Client: The target is an AraC-like DNA-binding protein from Janibacter alkaliphilus, possibly one domain of it.
Target sequence: MVLRGDDLDAVAADDDPQQRAYAQRLLASLASAEETTRTAQVRRLVTVLLPTGRCSAPRVAASLGVERRTLQRWLGAEGETFGGVVTQVRRDRAEGLLIEGRQSLIEVAEALGFTEPSSFSRWFSGEYGVSPSAWQRSR
Starting binder, a 64-residue minibinder: MEEELIEFMEGGMKALRKLKKAAEAAGGNSEELDKAIDFLALAMFQLLNFYEFIEKKKKKKKKR

The two are predicted to dock like this:
Amino acid sequence: MVLRGDDLDAVAADDDPQQRAYAQRLLASLASAEETTRTAQVRRLVTVLLPTGRCSAPRVAASLGVERRTLQRWLGAEGETFGGVVTQVRRDRAEGLLIEGRQSLIEVAEALGFTEPSSFSRWFSGEYGVSPSAWQRSR
Amino acid sequence: MEEELIEFMEGGMKALRKLKKAAEAAGGNSEELDKAIDFLALAMFQLLNFYEFIEKKKKKKKKR
């Protein structure tokens, strides 16, 4: 049985070259780091977990093999909070996805770990002062 | 080596997206799919930590 055009179309439909660019940026940032902080380790785990919808302080702490209180103490010692780390990752990813314009707002919300598009819209408006749709149109 | 790691990270992120879609199609009732998602995410995280460790050793070795 040989591959048909439908098979090739299905493979092409799953292609995501923006994911490759994001992976490249992640690895480049690790190569340039002079020191590893606990915040940097937490940010890496958040980056991977966020689109799964399973990114919470208890889950991240469990994944690192520590109690939630220990995670909070680590981040606090570096002037950070777990919520702040999540926000940083969300900002970095959101702008790229909206500039690309290839995904629906529902899909963008899911990639950033929001259960509902309305939750994403409220968060984005609070962070940027405009709705995601308005922000996209001004581009 | 770096190129292979980029390909693995790209592929891993795509696989996580597909696993999440499969879990949603199953109605969110599959603990097995949820565990698969968690395991892959942790594997990717550990690989990033390993890459950083290797890069730091290279810099330390060049220090003379």
The structures and binding effects discussed here are plausible, but all are computed and none is measured. The first candidate makes one substitution in the binder's second helix, A41V. What does it do?

Consultant: It is less likely to bind, by the model, so the starting design remains the current lead. A41 lies close to the target's V48 and L49 but makes only slight contact with them. With valine there, the model settles on no reliable placement, so no new contacts can be read. Valine is nonpolar, as are its neighbors on the target, so the contacts alone don't explain the loss.

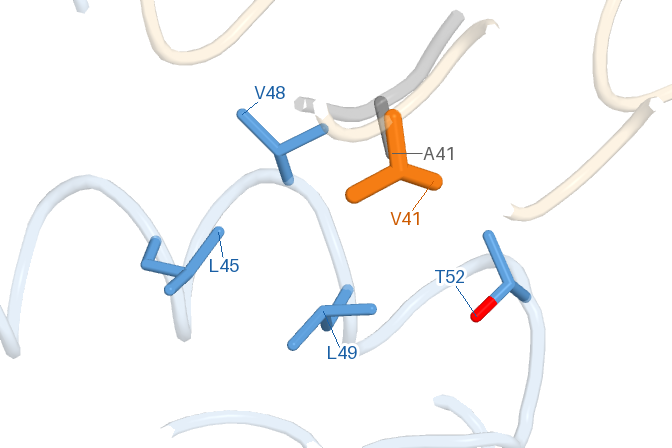
Close-up of A41V beside target residues L45, V48, L49 and T52, with the old side chain in gray, the new one in orange and the target in blue. Only one of the repeated predictions is pictured each time, with dashes for its possible hydrogen bonds; the text counts only contacts that most of the models share.

Client: The next candidate changes three binder residues: K20M in helix 1, and N49Q and E52Q in helix 2. How does it compare with the starting design?

Consultant: The trio is predicted to diminish binding, and the lead stays put. In the lead, K20 hydrogen-bonds to the backbone of the target's P51 and rests against T52. N49 hydrogen-bonds to the target's R44, while E52 forms a salt bridge with R44 and a hydrogen bond with T36. The variant has no dependable pose to compare. One likely factor is charge: glutamine at 52 can't form a salt bridge with R44, and methionine at 20 can't hydrogen-bond as lysine does. The three changes come together, so none can be singled out.

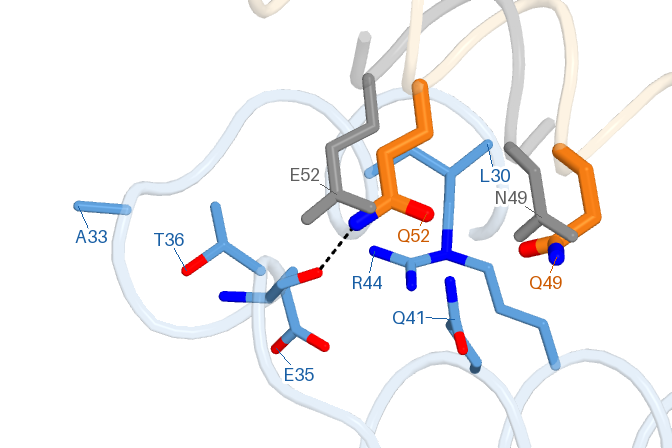
Close-up of N49Q and E52Q, with target residues L30, A33, E35, T36, Q41 and R44.

Client: Still working from the starting design, what about M13F, a single substitution in helix 1?

Consultant: It is much more likely to bind, by the model, and F13 is carried forward in a new lead. M13 touches the target's Q19 and Y22. Phenylalanine keeps both and adds L26, T47, V48 and P51. The probable reason is size and character: a large, nonpolar aromatic ring covers more of a mostly nonpolar patch. This is the only change, so the predicted gain belongs to it.

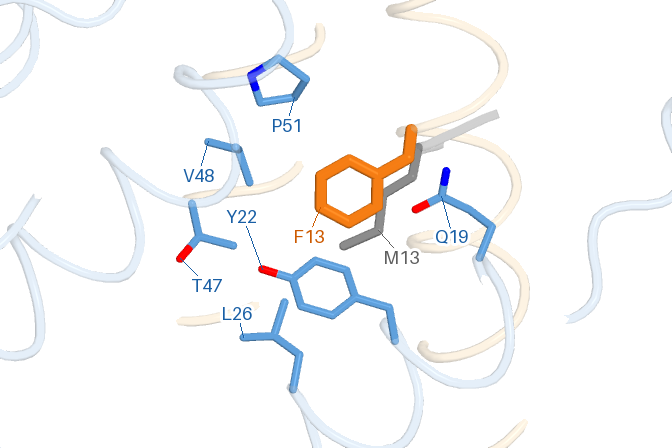
Close-up of M13F among target residues Q19, Y22, L26, T47, V48 and P51.

Client: With F13 in place, the next candidate pairs Y51D with E55A, both in helix 2. Where does that land?

Consultant: Far behind the current lead, which is kept; the pair is expected to hurt binding badly. Y51 lies against the target's L27 and L30, and E55 against A31. The model finds no trustworthy pose for the variant. A plausible reason is that aspartate is small and charged, a poor replacement for an aromatic side chain against two leucines. E55A is in the same candidate, though, so the split between them is unknown.

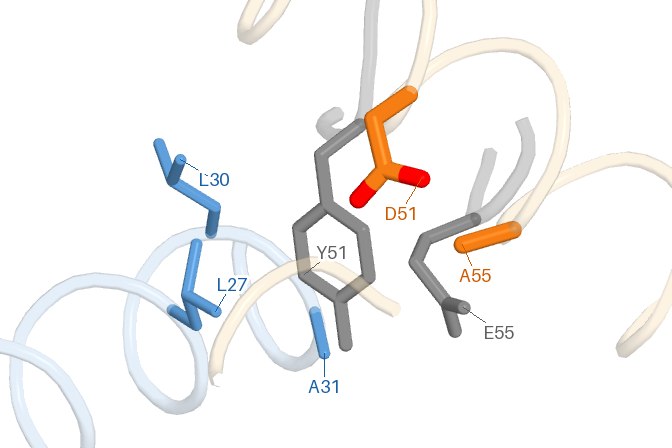
Close-up of Y51D and E55A, laid onto the earlier design's pose, near target residues L27, L30 and A31.

Client: Now A41V returns, this time on the F13 lead and together with E52A and K59R, all in helix 2. Does the combination change the picture?

Consultant: Yes, the combination is predicted to boost binding, and all three substitutions join the lead. V41 now rests firmly against the target's V48 and L49, where alanine only grazes them. A52 gives up the salt bridge with R44 and the hydrogen bond with T36, keeping slight contact with L30, E35 and R44. R59 keeps lysine's hydrogen bonds to the backbone of A31 and S32 and adds contact with A33. Elsewhere, the binder's K56 gains T36 while I37 loses T52. Better nonpolar contact at 41 may contribute, but the candidate doesn't isolate it. It does show that the polar contacts of E52 can be lost within a design that improves overall.

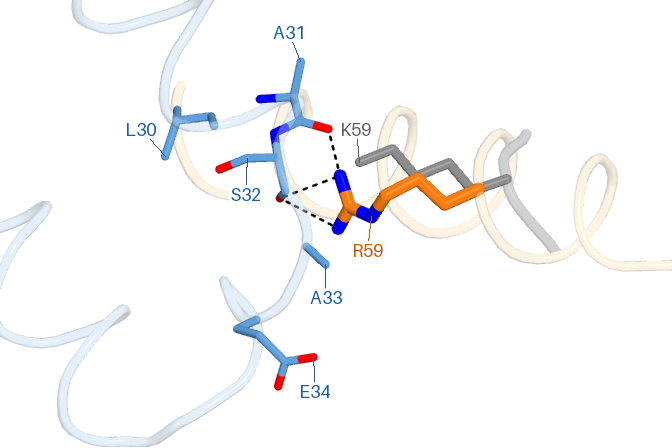
Close-up of K59R, with target residues L30, A31, S32, A33 and E34.

Client: Next come I6T and E10S in helix 1, with K58E in helix 2. What happens to the updated lead?

Consultant: Almost nothing: predicted binding is about level, and the lead is unchanged. I6 touches the target's R20, Q24 and L27; threonine keeps R20 and Q24 but swaps L27 for A23. E10 has a salt bridge with R20, which S10 replaces with a hydrogen bond to R20's backbone, still touching Q19 and R20. Position 58 has no steady target contact with either residue. The binder's E7 also picks up a salt bridge with R20 as E3 loses its own. These exchanges may roughly cancel out, which would fit the flat result.

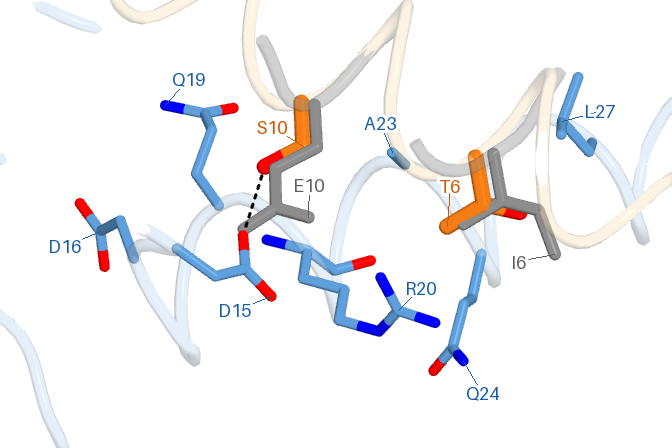
Close-up of I6T and E10S, with target residues D15, D16, Q19, R20, A23, Q24 and L27.

Client: Position 41 comes up again. V41L keeps a nonpolar side chain but makes it larger. How does it fare?

Consultant: It is much less likely to bind, by the model, and V41 stays. Valine touches the target's V48 and L49, whereas the leucine variant yields no pose firm enough to read. Since both side chains are nonpolar, size is the likelier problem: leucine may be too bulky for this spot. That remains an inference, because the clash itself isn't seen.

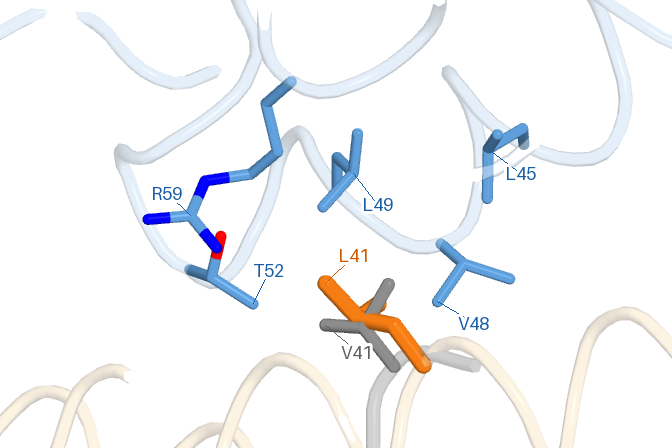
Close-up of V41L, with target residues L45, V48, L49, T52 and R59.

Client: What about K21R in helix 1, which trades one positive charge for another?

Consultant: No real change is expected, so K21 remains in the lead. K21 has no steady contact with the target here. R21 forms a salt bridge with the target's E110, and the neighboring K20 forms one too. Opposite charges suit each other, yet the new pairings bring no clear predicted gain. Perhaps the positive charge already present at this position does much the same job.

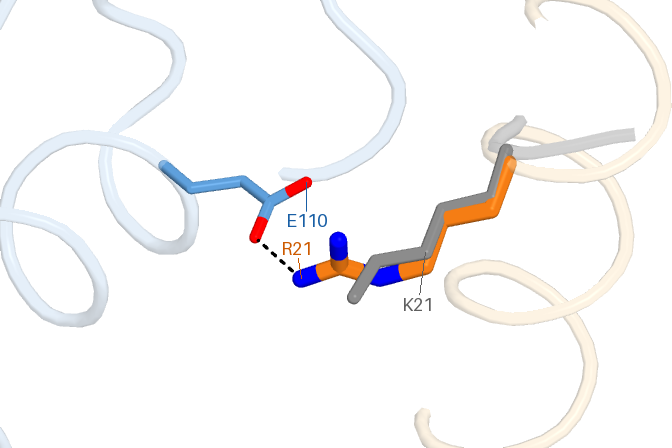
Close-up of K21R beside target residue E110.

Client: The following candidate combines I6T and E7T in helix 1 with E55S in helix 2. Does it move the lead?

Consultant: It doesn't; predicted binding is about the same, and none of the three is adopted. T6 keeps the contacts with the target's R20 and Q24 but loses L27. E7 only grazes R20, while T7 hydrogen-bonds to it. At 55, serine touches A31 just as glutamate does. Around them, Y51 gains A31, and E10 hydrogen-bonds to the backbone of D16 but sits near the like charge of D15. The mix of small gains and losses is consistent with a level result, though it can't show what each change does alone.

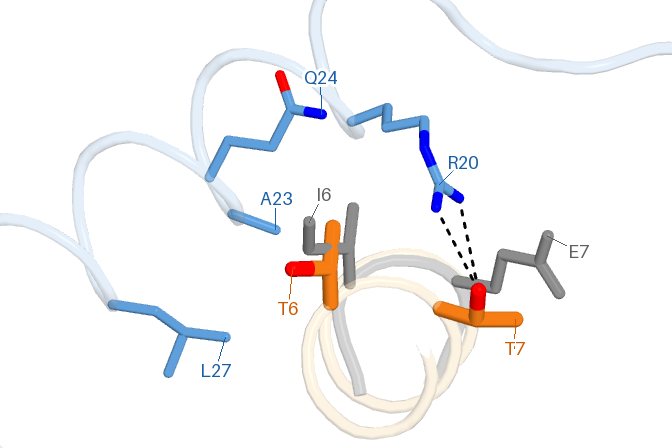
Close-up of I6T and E7T, with target residues R20, A23, Q24 and L27.

Client: E10S now returns without I6T or K58E, paired instead with D34L in helix 2. What does the model say?

Consultant: This pair is expected to help, and both S10 and L34 enter the lead. E10 loses its salt bridge with the target's R20, but S10 still touches Q19 and R20 and hydrogen-bonds to R20's backbone. D34 has a salt bridge with R54; L34 gives that up and keeps only the nonpolar side of the contact. Elsewhere, K21 gains a salt bridge with E110, I37 regains T52, and R59 adds a hydrogen bond to the backbone of L30. Removing an acidic residue at 10 may ease repulsion from nearby acidic target residues such as D15 and D16. The pair isn't separated, so neither substitution earns sole credit.

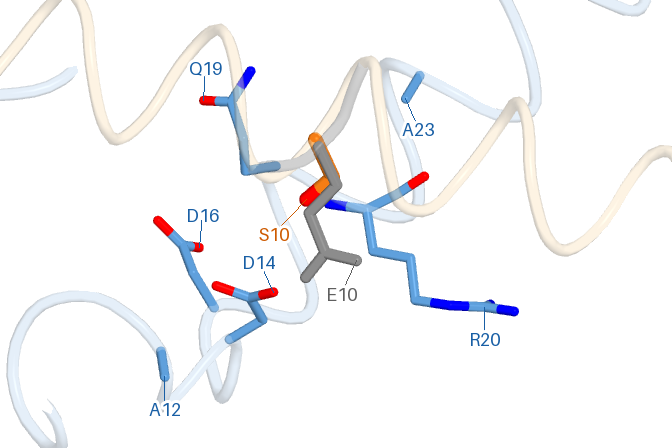
Close-up of E10S, with target residues A12, D14, D16, Q19, R20 and A23.

Client: I6T has so far appeared only in company. What does it do alone on this lead?

Consultant: On its own it leaves predicted binding about where it was, and I6 is retained. The contacts shift slightly: isoleucine touches the target's R20, Q24 and L27, while threonine touches R20, A23 and Q24. This spot borders both polar and nonpolar residues, which may be why it tolerates either kind of side chain.

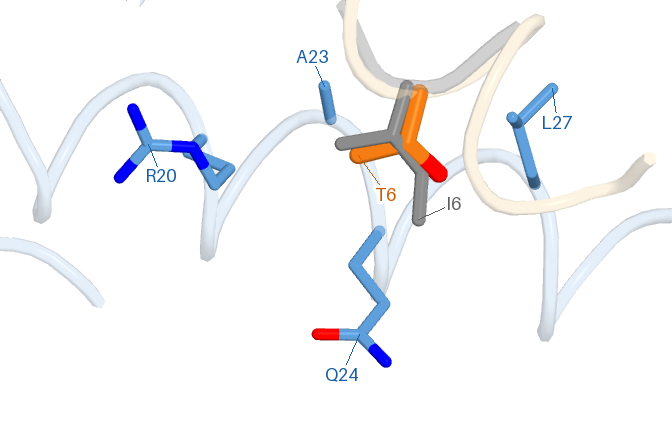
Close-up of I6T, with target residues R20, A23, Q24 and L27.

Client: Two more helix 1 substitutions come together, E2V and L16M. Better or worse than the current lead?

Consultant: Worse, by the model, so E2 and L16 both stay. Position 2 makes only slight contact with the target's L27 before and after. L16 rests on T52, whereas M16 turns to V48 instead. Losing T52 could matter, but methionine is also nonpolar and finds a nonpolar partner, so the contacts don't fully account for the drop. Nor does the pair show which change is responsible.

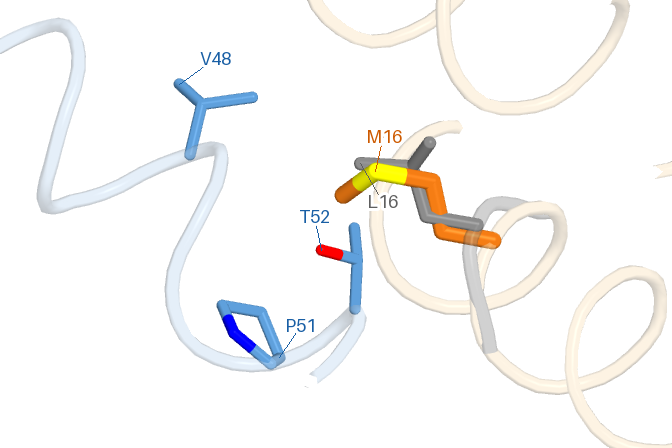
Close-up of L16M, with target residues V48, P51 and T52.

Client: R59K puts the original lysine back near the end of helix 2. Is the arginine needed?

Consultant: Apparently not: the reversal is predicted to leave binding about equal, and R59 is simply kept. R59 hydrogen-bonds to the backbone of the target's L30, A31 and A33, and K59 to that of A31 alone. Both side chains are positively charged and can hydrogen-bond, which may explain why the swap costs so little.

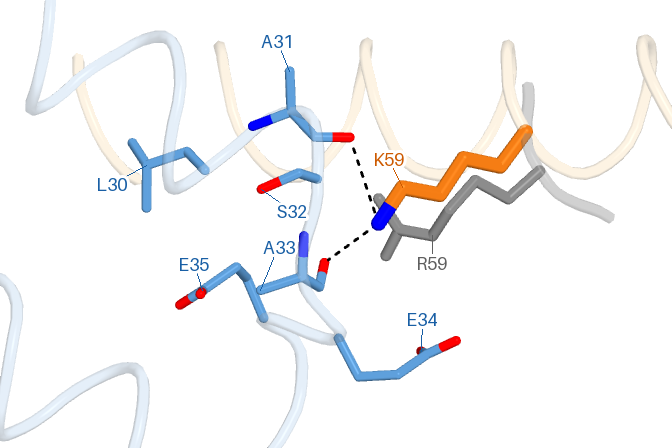
Close-up of R59K, with target residues L30, A31, S32, A33, E34 and E35.

Client: Now a triple in helix 2: I37E, N49W and Y51V. What is the outcome?

Consultant: Binding is predicted to diminish sharply, and the lead holds. I37 touches the target's T52, N49 hydrogen-bonds to R44, and Y51 lies against L27 and L30. No reliable pose emerges for the variant. Tryptophan at 49 is far larger than asparagine and a poor stand-in for its hydrogen bond, which may contribute. With three contact positions altered at once, the damage can't be assigned to any one.

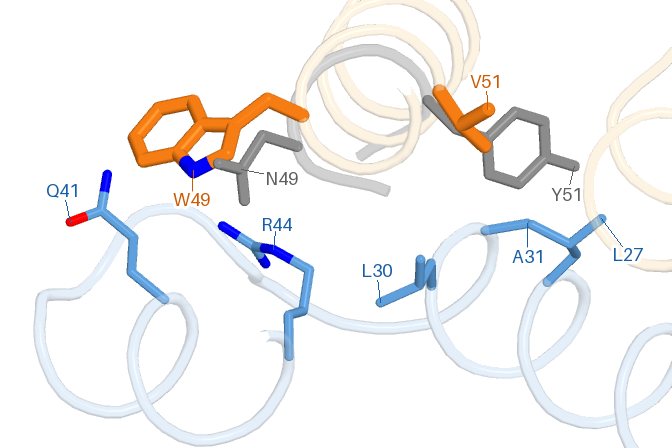
Close-up of N49W and Y51V, laid onto the earlier design's pose, near target residues L27, L30, A31, Q41 and R44.

Client: E7Y places an aromatic residue in helix 1. Does it find something to hold?

Consultant: It finds a contact, yet it is less likely to bind, by the model, and E7 remains. E7 only grazes the target's R20; Y7 rests against A12 instead. A new contact is evidently no guarantee of a predicted gain. Tyrosine's bulk may be awkward here, though the contacts don't prove it.

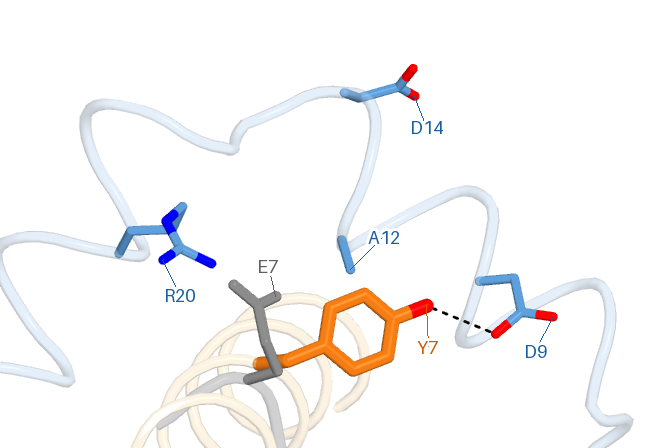
Close-up of E7Y, with target residues D9, A12, D14 and R20.

Client: The last candidate joins F13D in helix 1 with E55K and R59K in helix 2. How does it do?

Consultant: It is expected to hurt binding severely, so the current lead stands. F13 touches the target's Q19, Y22, L26, T47, V48 and P51. D13 keeps only Y22 from that set and adds a salt bridge with R93. K55 and K59 barely touch A31, with K55 also grazing E35, and the binder's S10 loses its contact with R20. A small, charged aspartate likely can't replace the nonpolar cover of phenylalanine. R59K alone is about neutral, so the trouble probably lies with F13D, E55K or both.

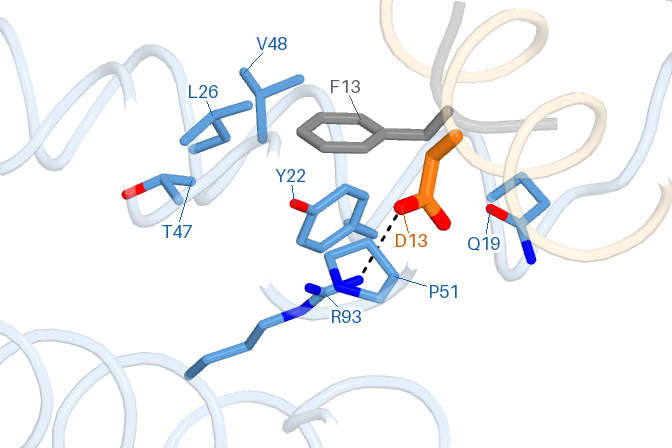
Close-up of F13D, with target residues Q19, Y22, L26, T47, V48, P51 and R93.

Client: Which design finishes as the overall best, and what does this target want from a binder?

Consultant: The best is the lead carrying M13F, A41V, E52A, K59R, E10S and D34L, predicted to bind far better than the starting design.
Final binder sequence: MEEELIEFMSGGFKALRKLKKAAEAAGGNSEELLKAIDFLVLAMFQLLNFYAFIEKKKRKKKKR

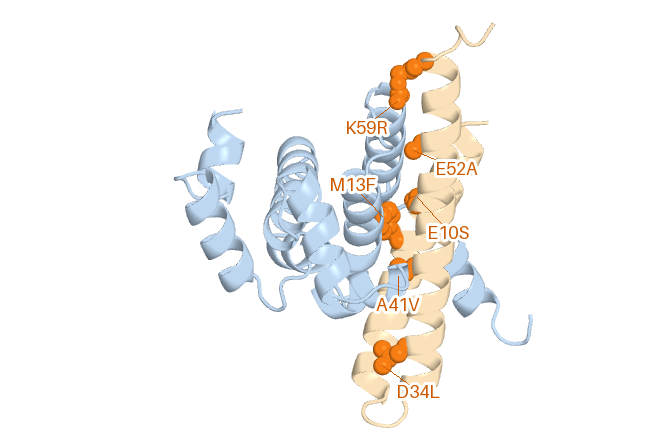
The whole final complex, with the target in pale blue, the binder in pale orange and the side chains that differ from the start shown as orange spheres.

The clearest lesson is at position 13. The predictions favor a large, nonpolar aromatic side chain against the target's L26, V48 and P51, and aspartate there belongs to a candidate that fares far worse. Position 41 suits valine in the improved design, beside V48 and L49. Leucine looks too large, and valine's poor showing in the starting design suggests that its benefit depends on the surroundings.

At 51, tyrosine against L27 and L30 is worth keeping: candidates with aspartate or valine there do badly, though always alongside other changes. N49, which hydrogen-bonds to R44, deserves similar caution for the same reason.

Some positions are forgiving. Position 6 accepts isoleucine or threonine, and 59 accepts arginine or lysine, either of which can hydrogen-bond to the target's backbone. At 21, lysine and arginine are predicted to perform alike near E110.

Salt bridges aren't always worth protecting. Those made by E10, D34 and E52 all disappear in candidates that improve, although each change arrives with others. What to avoid, then, is a charge placed against the nonpolar patch, extra bulk at 41, or an aromatic residue at 7 added merely to gain a contact.